Biochemist: The target is the ferrous iron transporter FeoA-like domain-containing protein from Gammaproteobacteria: MSNKQALNQYATLADIEIGQEVMLCKNQMAHSLEKKLLTLGFSKLIPLQVTQRSKGGIIVSIGNTRIALNETLAKQVVIETL

The starting antibody Fv is: VH: EVQLVQSGAEVKKPGSSVKVSCKASGGNINLYIISWVRQAPGQGLEWMGVIVPFFDYIDYAQKFQGRVTITADESTSTAYMELSSLRSEDTAVYYCARRPLADTDDDYTYWGQGTLVTVSS VL: NFMLTQPHSVSESPGKTVTISCTRSSGSIGSNDVQWYQQRPGSAPTTVIYRNSKRPSGVPDRFSGSIDSSSNSASLTISGLKTEDEADYYCQSYAGGFSYMVFGGGTKLTVL

Folding the sequences together gives this model.
Amino acid sequence: MSNKQALNQYATLADIEIGQEVMLCKNQMAHSLEKKLLTLGFSKLIPLQVTQRSKGGIIVSIGNTRIALNETLAKQVVIETL
Amino acid sequence: EVQLVQSGAEVKKPGSSVKVSCKASGGNINLYIISWVRQAPGQGLEWMGVIVPFFDYIDYAQKFQGRVTITADESTSTAYMELSSLRSEDTAVYYCARRPLADTDDDYTYWGQGTLVTVSS
Amino acid sequence: NFMLTQPHSVSESPGKTVTISCTRSSGSIGSNDVQWYQQRPGSAPTTVIYRNSKRPSGVPDRFSGSIDSSSNSASLTISGLKTEDEADYYCQSYAGGFSYMVFGGGTKLTVL
């Protein structure tokens, strides 16, 4: 398997394709950021995906919740591929 | 259920500034995307800019860049829009509008009642 | 950015059906959700359609929205027209993610 870029471990919501299901990656984000994400309805236990993408930001779907993130924050949200 | 209540009408002279407030009554402004939109008499809706207090994010339409300042005070749950160097063509009704940053349903836009700003010499 | 183009005015008789178009100038109409607002004279806009086709609670089911990729447009359809539907209607979408609202020029609906 030639997955040399996927072994980076630091893929973010800015890096994934629309519709790709991923998980939040534990312990790879600042605690303050992680707390903000959980307040918005992010979960470490439920898969999430990007449903819309544009230059200014993304829309993330987690279960029944839709969450808007600007591009700067999307680049900081560390994820794991499934 | 969160109401947007805007400050009252203002009459301003050319060259001055106006600051319109928009209070999120019954809610936490930190959880909203707040847009400012104006409408000149007999004209359509014109987007001016946005604030997302949760992310400390502010952006402006290019037309207003340099003249508009959008801020929020989370302790009073109030957003503000200040437009400087006023001209007669800035006469308009100024609206704030909100939608939730995160929601499972009903993530549509709610509008404030509008604030008439008249710029006359 | 893109523009949204609406007819300046439309009219139709009570009880009939009207459709107001909203054509996107560049990029796909499906890339960003489309909203429709109703504005009566002297009043703030109110949302009648969001996410292309959803109705807020309290909006009659005779209001419907759709998008069409072949014409790169959105449509607001009002069936069973009532005189109270006489208003200005604006379509709106987003450019640059969640922040930039792009409005159509507005359509005056007259119910004759």
């Amino acid at each position: 398997m030639s997955n040399k870029q996927a072994l980076n471990q630091y893929a973010t919501l800015a890096d994934i394709e629309i519709g790709q299901e991923v998980m939040l990656c534990k312990n790879q984000m600042a605690h303050s950021l992680e707390k903000k994400l959980l307040t918005l309805g992010f979960s470490k236990l439920i898969p999430l995906q990007v449903t819309q993408r544009s230059k200014g930001g993304i829309i993330v779907s987690i279960g029944n919740t839709r969450i808007a993130l600007n591009e700067t924050l999307a680049k900081q949200v560390v994820i794991e591929t499934l | 259920e969160v109401q947007l209540v805007q400050s009252g009408a203002e009459v301003k002279k050319p060259g001055s500034s106006v600051k319109v407030s928009c209070k999120a009554s019954g809610g936490n402004i930190n959880l909203y995307i707040i847009s400012w939109v104006r409408q000149a008499p007999g004209q359509g809706l014109e987007w001016m800019g946005v604030i997302v207090p949760f992310f400390d994010y502010i952006d402006y339409a290019q037309k207003f860049q340099g003249r508009v300042t959008i801020t929020a005070d989370e302790s009073t749950s109030t957003a503000y829009m200040e437009l400087s160097s006023l001209r007669s063509e800035d006469t308009a009704v100024y609206y704030c509008a909100r939608r939730p940053l995160a929601d499972t349903d009903d993530d549509y836009t709610y509008w404030g009642q509008g604030t008439l700003v008249t710029v006359s010499s | 950015n893109f523009m949204l183009t609406q007819p300046h005015s439309v009219s139709e008789s009570p009880g009939k059906t009207v459709t107001i178009s909203c054509t996107r100038s560049s990029g796909s109409i499906g890339s960003n959700d489309v909203q429709w607002y109703q504005q009566r004279p002297g009043s703030a806009p109110t949302t009648v359609i969001y996410r292309n086709s959803k109705r807020p609670s309290g909006v009659p089911d005779r209001f419907s929205g759709s998008i069409d990729s072949s014409s790169n447009s959105a449509s607001l359809t009002i069936s069973g027209l009532k005189t109270e539907d006489e208003a200005d209607y604006y379509c709106q979408s987003y450019a640059g993610g969640f922040s930039y609202m792009v409005f159509g020029g507005g359509t005056k609906l007259t119910v004759l």

Structural biologist: The structures here are all computed, so every effect on binding is a prediction, not a measurement.

Biochemist: Numbering each chain sequentially, what does VH D103R in CDR-H3 do?

Structural biologist: It is predicted to bind far more weakly, so the parent sequence stays. VH D103 makes a backbone-to-backbone hydrogen bond with target R66, while the arginine variant cannot be placed reliably. Repulsion between the new positive charge and target R66 is a plausible cause.

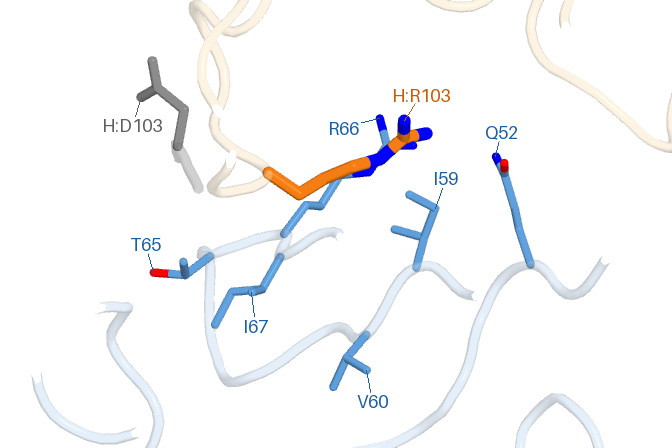
VH D103R laid onto the parent's pose near target T65, R66 and I67, with the old side chain gray, the new one orange and target residues blue. These views use one predicted model apiece and draw its polar contacts as dashes; the description keeps to bonds found in a majority of the models.

Biochemist: What about VH D103K together with its neighbor, VH T104Y?

Structural biologist: The pair is also predicted to bind far more weakly and is dropped. In the parent, VH T104 rests against target N64 and T65; the variant has no dependable pose. Lysine again puts a positive charge near target R66, but its effect cannot be separated from that of the bulky tyrosine.

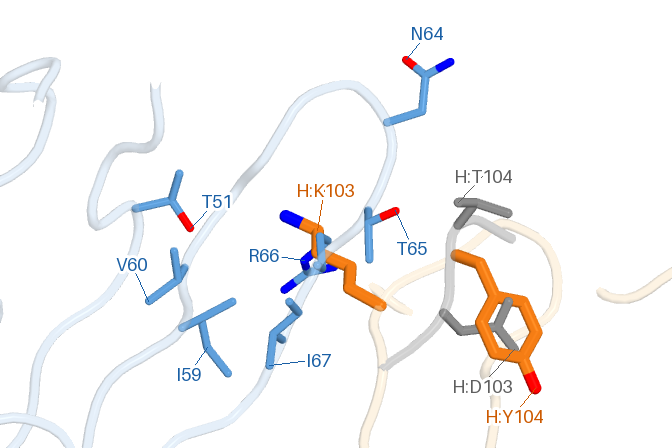
VH D103K and T104Y laid onto the parent's pose near target N64, T65 and R66.

Biochemist: How does VL F98L, in CDR-L3, fare?

Structural biologist: This variant is predicted to bind more tightly and becomes the parent sequence. Phenylalanine lies against target A68, L69 and N70, whereas leucine meets target I59 and A68, perhaps suiting those small and branched strand residues. Elsewhere, VH D103 gains a salt bridge to target R66, although the like-charged VH R99 also comes near that arginine.

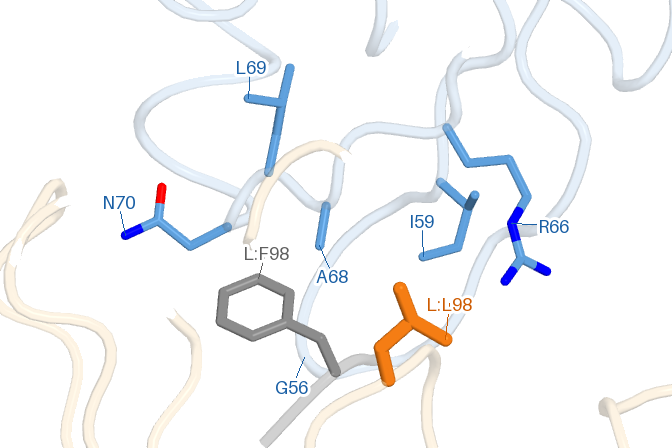
VL F98L beside target I59, A68, L69 and N70.

Biochemist: And adding a hydroxyl in CDR-H2, with VH F54Y?

Structural biologist: The prediction is that it binds much more weakly, so phenylalanine stays. VH F54 sits against target K36 and L40 on a helix. That spot may not accommodate a hydroxyl, but the tyrosine variant's placement is too uncertain to show why.

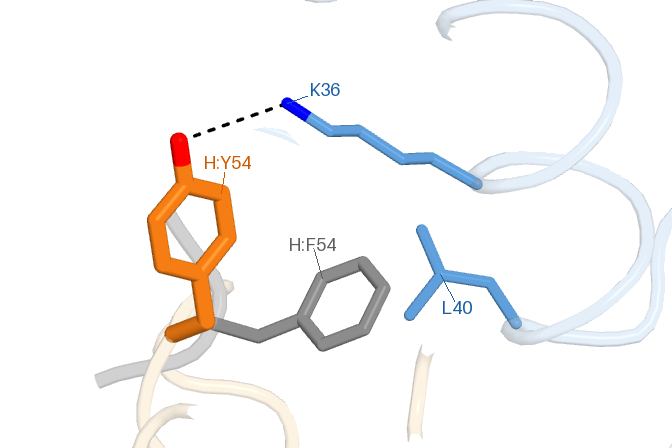
VH F54Y beside target K36 and L40.

Biochemist: What happens next door with VH F55W?

Structural biologist: With tryptophan, the Fv is predicted to bind more tightly, and the mutation is carried forward. Phenylalanine touches target L40, L69 and L73. Tryptophan keeps these, reaches target L33, K36 and L37, and hydrogen-bonds to the backbone of target A68. The larger ring probably fills this leucine-rich patch more completely. Meanwhile, VL L98 trades target I59 for N70.

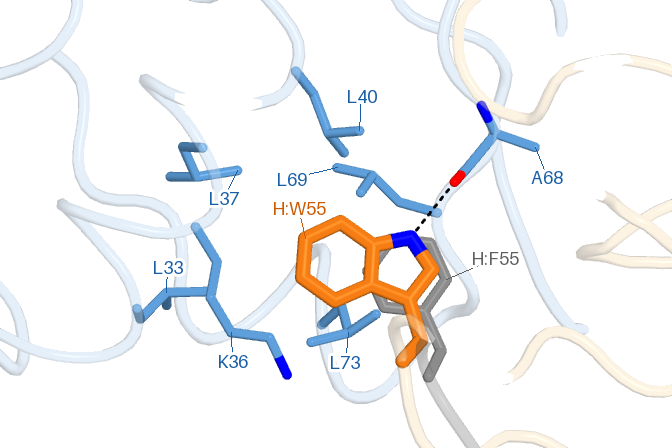
VH F55W among target L33, K36, L37, L40, A68, L69 and L73.

Biochemist: What does tryptophan do in CDR-H3, as VH D103W?

Structural biologist: Predicted binding is about the same, and the parent sequence is retained. The salt bridge to target R66 goes, but the backbone hydrogen bond survives and the ring lies across target I59, R66, I67 and A68. VH L101 also gains a backbone hydrogen bond with target A68. These additions may offset the lost charge pair.

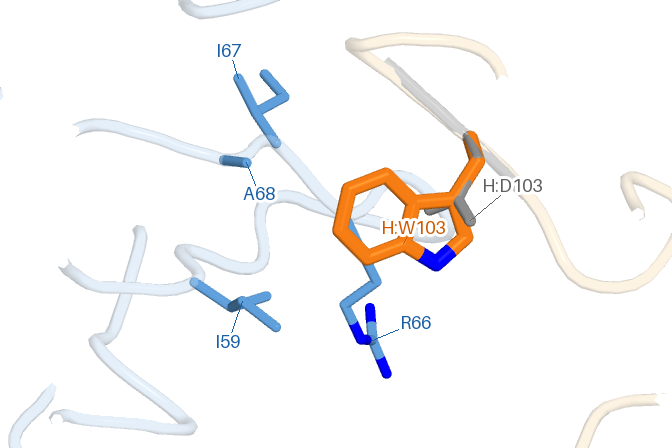
VH D103W beside target I59, R66, I67 and A68.

Biochemist: Back in CDR-H2, what about VH F54Q?

Structural biologist: That variant is predicted to bind far more weakly and is set aside. VH F54 now contacts target K36, T39 and L40, with a backbone hydrogen bond to that lysine. Glutamine yields no trustworthy pose. Taken with the tyrosine result, this suggests that polar groups suit the position poorly.

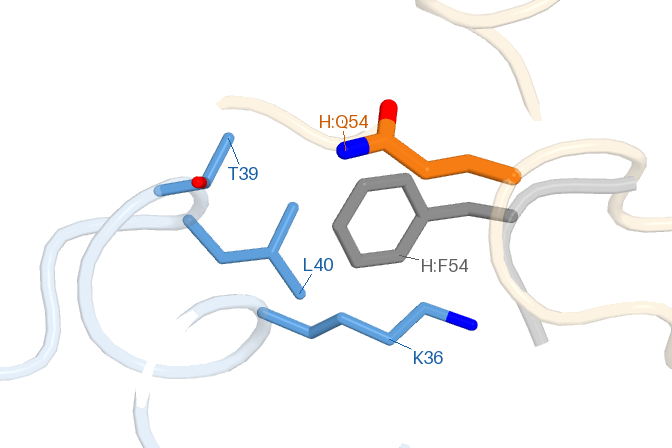
VH F54Q laid onto the parent's pose near target K36, T39 and L40.

Biochemist: The next step combines VH Y57E in CDR-H2 with the reversal VL L98F. What is the result?

Structural biologist: The combination is predicted to bind more tightly, and both mutations enter the parent sequence. VH Y57 rests on target N70; glutamate keeps that contact and adds a hydrogen bond, as a carboxylate readily does with an amide. VL L98 touches target A68, L69 and N70, while the restored phenylalanine meets target I59, R66 and A68.

VH D103 also settles against target R66, though VH R99 moves close to that arginine and VH W55 loses its hydrogen bond. Neither mutation can take the credit alone, particularly as leucine is preferred at VL 98 in the starting background.

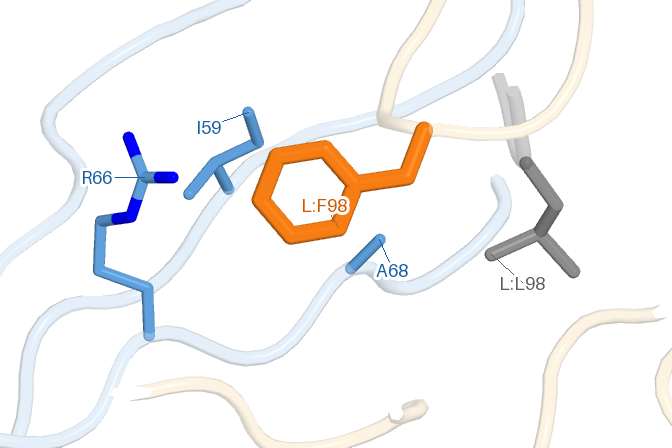
VL L98F near target I59, R66 and A68, with the previous binder laid onto the new pose.

Biochemist: Does VH T104Q in CDR-H3 make a difference?

Structural biologist: It is predicted to bind about as tightly as the parent, so threonine remains. Threonine only grazes target N64 and T65, while glutamine contacts target T65 and hydrogen-bonds to it. That bond may simply replace one with water.

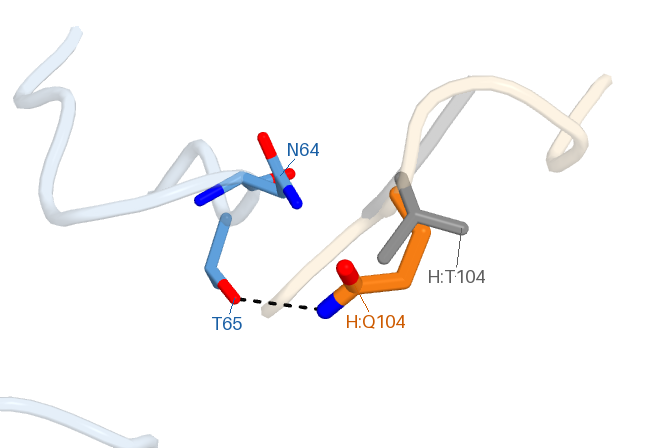
VH T104Q beside target N64 and T65.

Biochemist: How about VH W55F with VH D103Q?

Structural biologist: This pair is predicted to bind more weakly, and neither mutation is kept. The smaller ring no longer reaches target L33 and L37. Glutamine preserves the backbone hydrogen bond with target R66 but loses the salt bridge and packing there. VL F98 also shifts from target R66 and A68 toward Q52, R53 and S54. Either mutation could contribute.

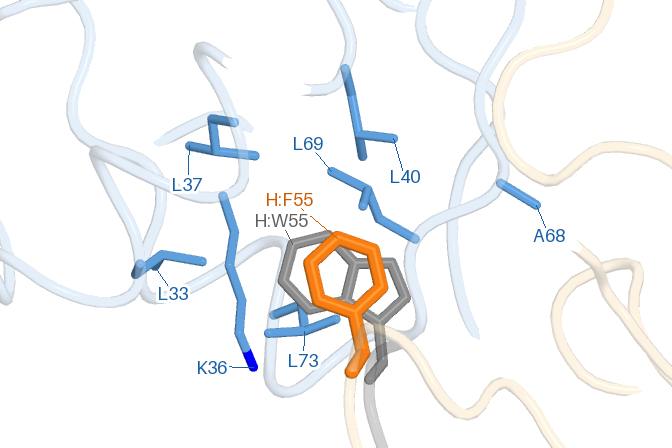
VH W55F among target L33, K36, L37, L40, L69 and L73.

Biochemist: What comes of VL D33T, in CDR-L1?

Structural biologist: The Fv is predicted to bind far more weakly, so aspartate stays. VL D33 forms a salt bridge with target R66, whereas threonine merely brushes target Q52. VH D103 loses its own salt bridge and packing with that arginine too. I infer that the VL carboxylate helps hold target R66 between the two chains.

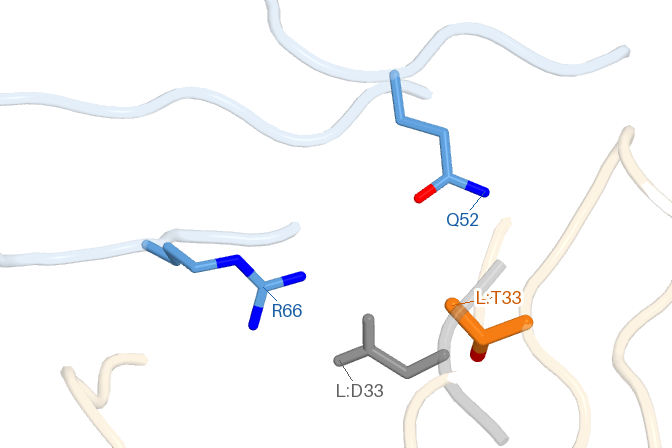
VL D33T beside target Q52 and R66.

Biochemist: And VH W55L in CDR-H2?

Structural biologist: With leucine, it is expected to bind much more weakly, and tryptophan is retained. Leucine touches only target L69 and N70, giving up the target's helical residues L33, K36, L37, L40 and L73. VH F54 also loses its hydrogen bond to target K36. New contacts between VH L101 and target A68 apparently cannot compensate, suggesting that the patch needs size as well as hydrophobicity.

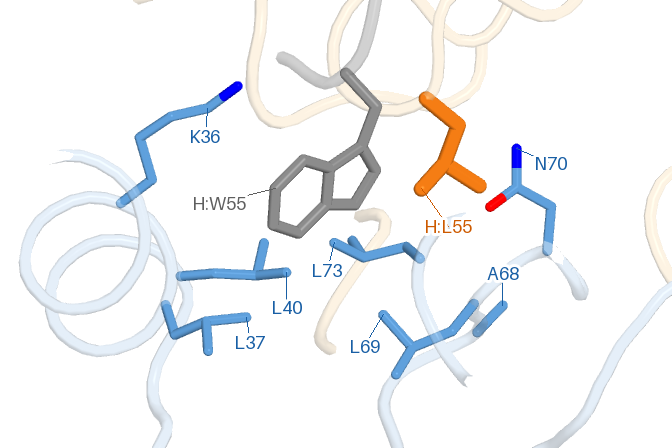
VH W55L among target K36, L37, L40, L69, N70 and L73.

Biochemist: What if both rings change, with VH F54I and VH W55F?

Structural biologist: The double mutant is predicted to bind far more weakly, leaving the parent sequence in place. Isoleucine keeps the backbone hydrogen bond and the contacts with target K36 and L40, but misses target T39. Phenylalanine again falls short of target L33 and L37, and VH D103 and VL F98 stop packing against target R66. Thinner coverage of the helix may be responsible, though this step does not isolate either mutation.

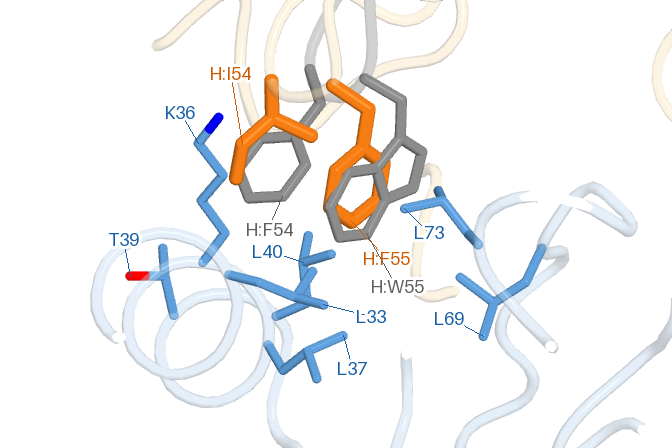
VH F54I and W55F near target L33, K36, L37, T39 and L40.

Biochemist: How does VH E57T in CDR-H2 do alongside VH L101M in CDR-H3?

Structural biologist: This variant is predicted to bind much more weakly and is not taken forward. Threonine loses glutamate's hydrogen bond to target N70 and hardly reaches that residue. Methionine contacts target L40, as leucine does, while VH D103 loses its salt bridge to target R66. The missing polar bonds offer an explanation, but methionine could share the blame.

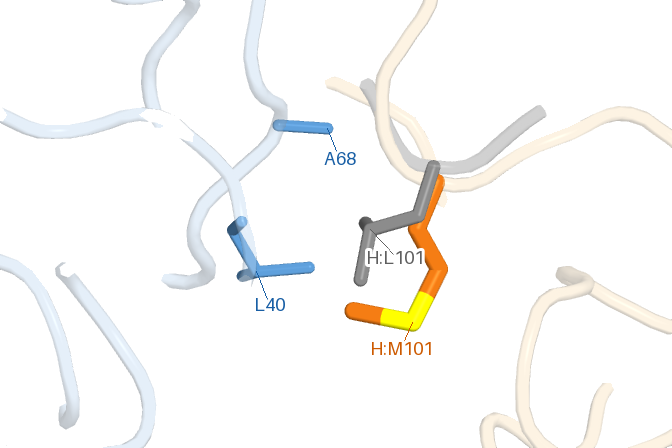
VH L101M beside target L40 and A68.

Biochemist: What about VL R51P, in CDR-L2?

Structural biologist: Predicted binding is essentially unchanged, and the parent sequence stands. VL R51 lies against target R66 despite their like charges. Proline removes the charge and most of the contact, so the two effects may cancel. VH D103 also gains a hydrogen bond to the backbone of target R66.

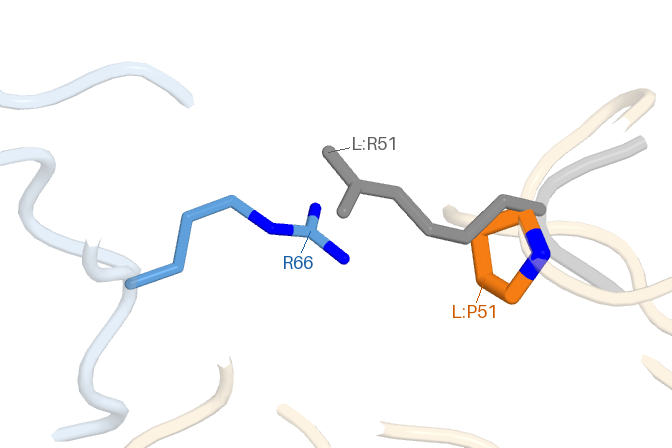
VL R51P beside target R66.

Biochemist: And VL R51Y combined with VH T104S?

Structural biologist: Together they give an Fv predicted to bind more weakly, so both are dropped. Tyrosine rests on target R66 without the charge repulsion, and serine skims target N64, losing threonine's faint contact with target T65. VH D105 gains a salt bridge to target R66, but VL D33 loses its own. That loss may matter, as VL D33T suggests, though it cannot be assigned to either mutation.

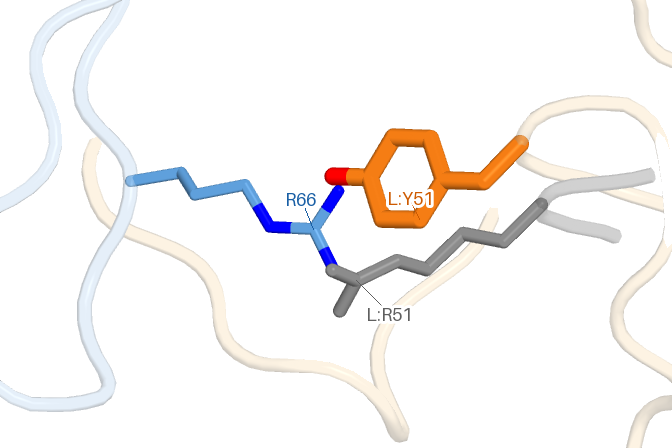
VL R51Y beside target R66.

Biochemist: Which sequence ranks best overall?

Structural biologist: The one carrying VH F55W and VH Y57E, with VL 98 back at its starting phenylalanine. It is predicted to bind far more tightly than the start, and its interface is modeled with confidence. Its sequence is: VH: EVQLVQSGAEVKKPGSSVKVSCKASGGNINLYIISWVRQAPGQGLEWMGVIVPFWDEIDYAQKFQGRVTITADESTSTAYMELSSLRSEDTAVYYCARRPLADTDDDYTYWGQGTLVTVSS VL: NFMLTQPHSVSESPGKTVTISCTRSSGSIGSNDVQWYQQRPGSAPTTVIYRNSKRPSGVPDRFSGSIDSSSNSASLTISGLKTEDEADYYCQSYAGGFSYMVFGGGTKLTVL

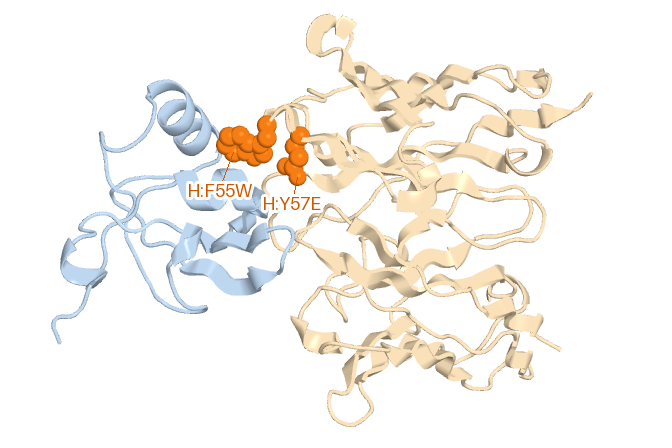
The whole final complex, with the target pale blue, the binder pale orange and the changed side chains, VH W55 and E57, as orange spheres.

Biochemist: So what does this target want from a binder?

Structural biologist: The predictions favor two aromatic residues against its helices: phenylalanine at VH 54 on target K36, T39 and L40, and tryptophan at VH 55 across the leucine-rich patch. Glutamate at VH 57 appears to suit target N70, although that evidence comes only from paired mutations. Nonpolar side chains at VH 101, VH 102 and VL 98 cover target L40, I67, I59 and A68.

Around target R66, the predictions favor negative charge, especially aspartate at VL 33. VH 103 supplies a backbone hydrogen bond there, with either aspartate's salt bridge or tryptophan's broad packing, while VH 104 and VL 51 each tolerate a substitution. The changes to avoid, on these predictions, are a positive charge at VH 103, a polar group at VH 54, a smaller side chain at VH 55 and loss of the carboxylate at VL 33.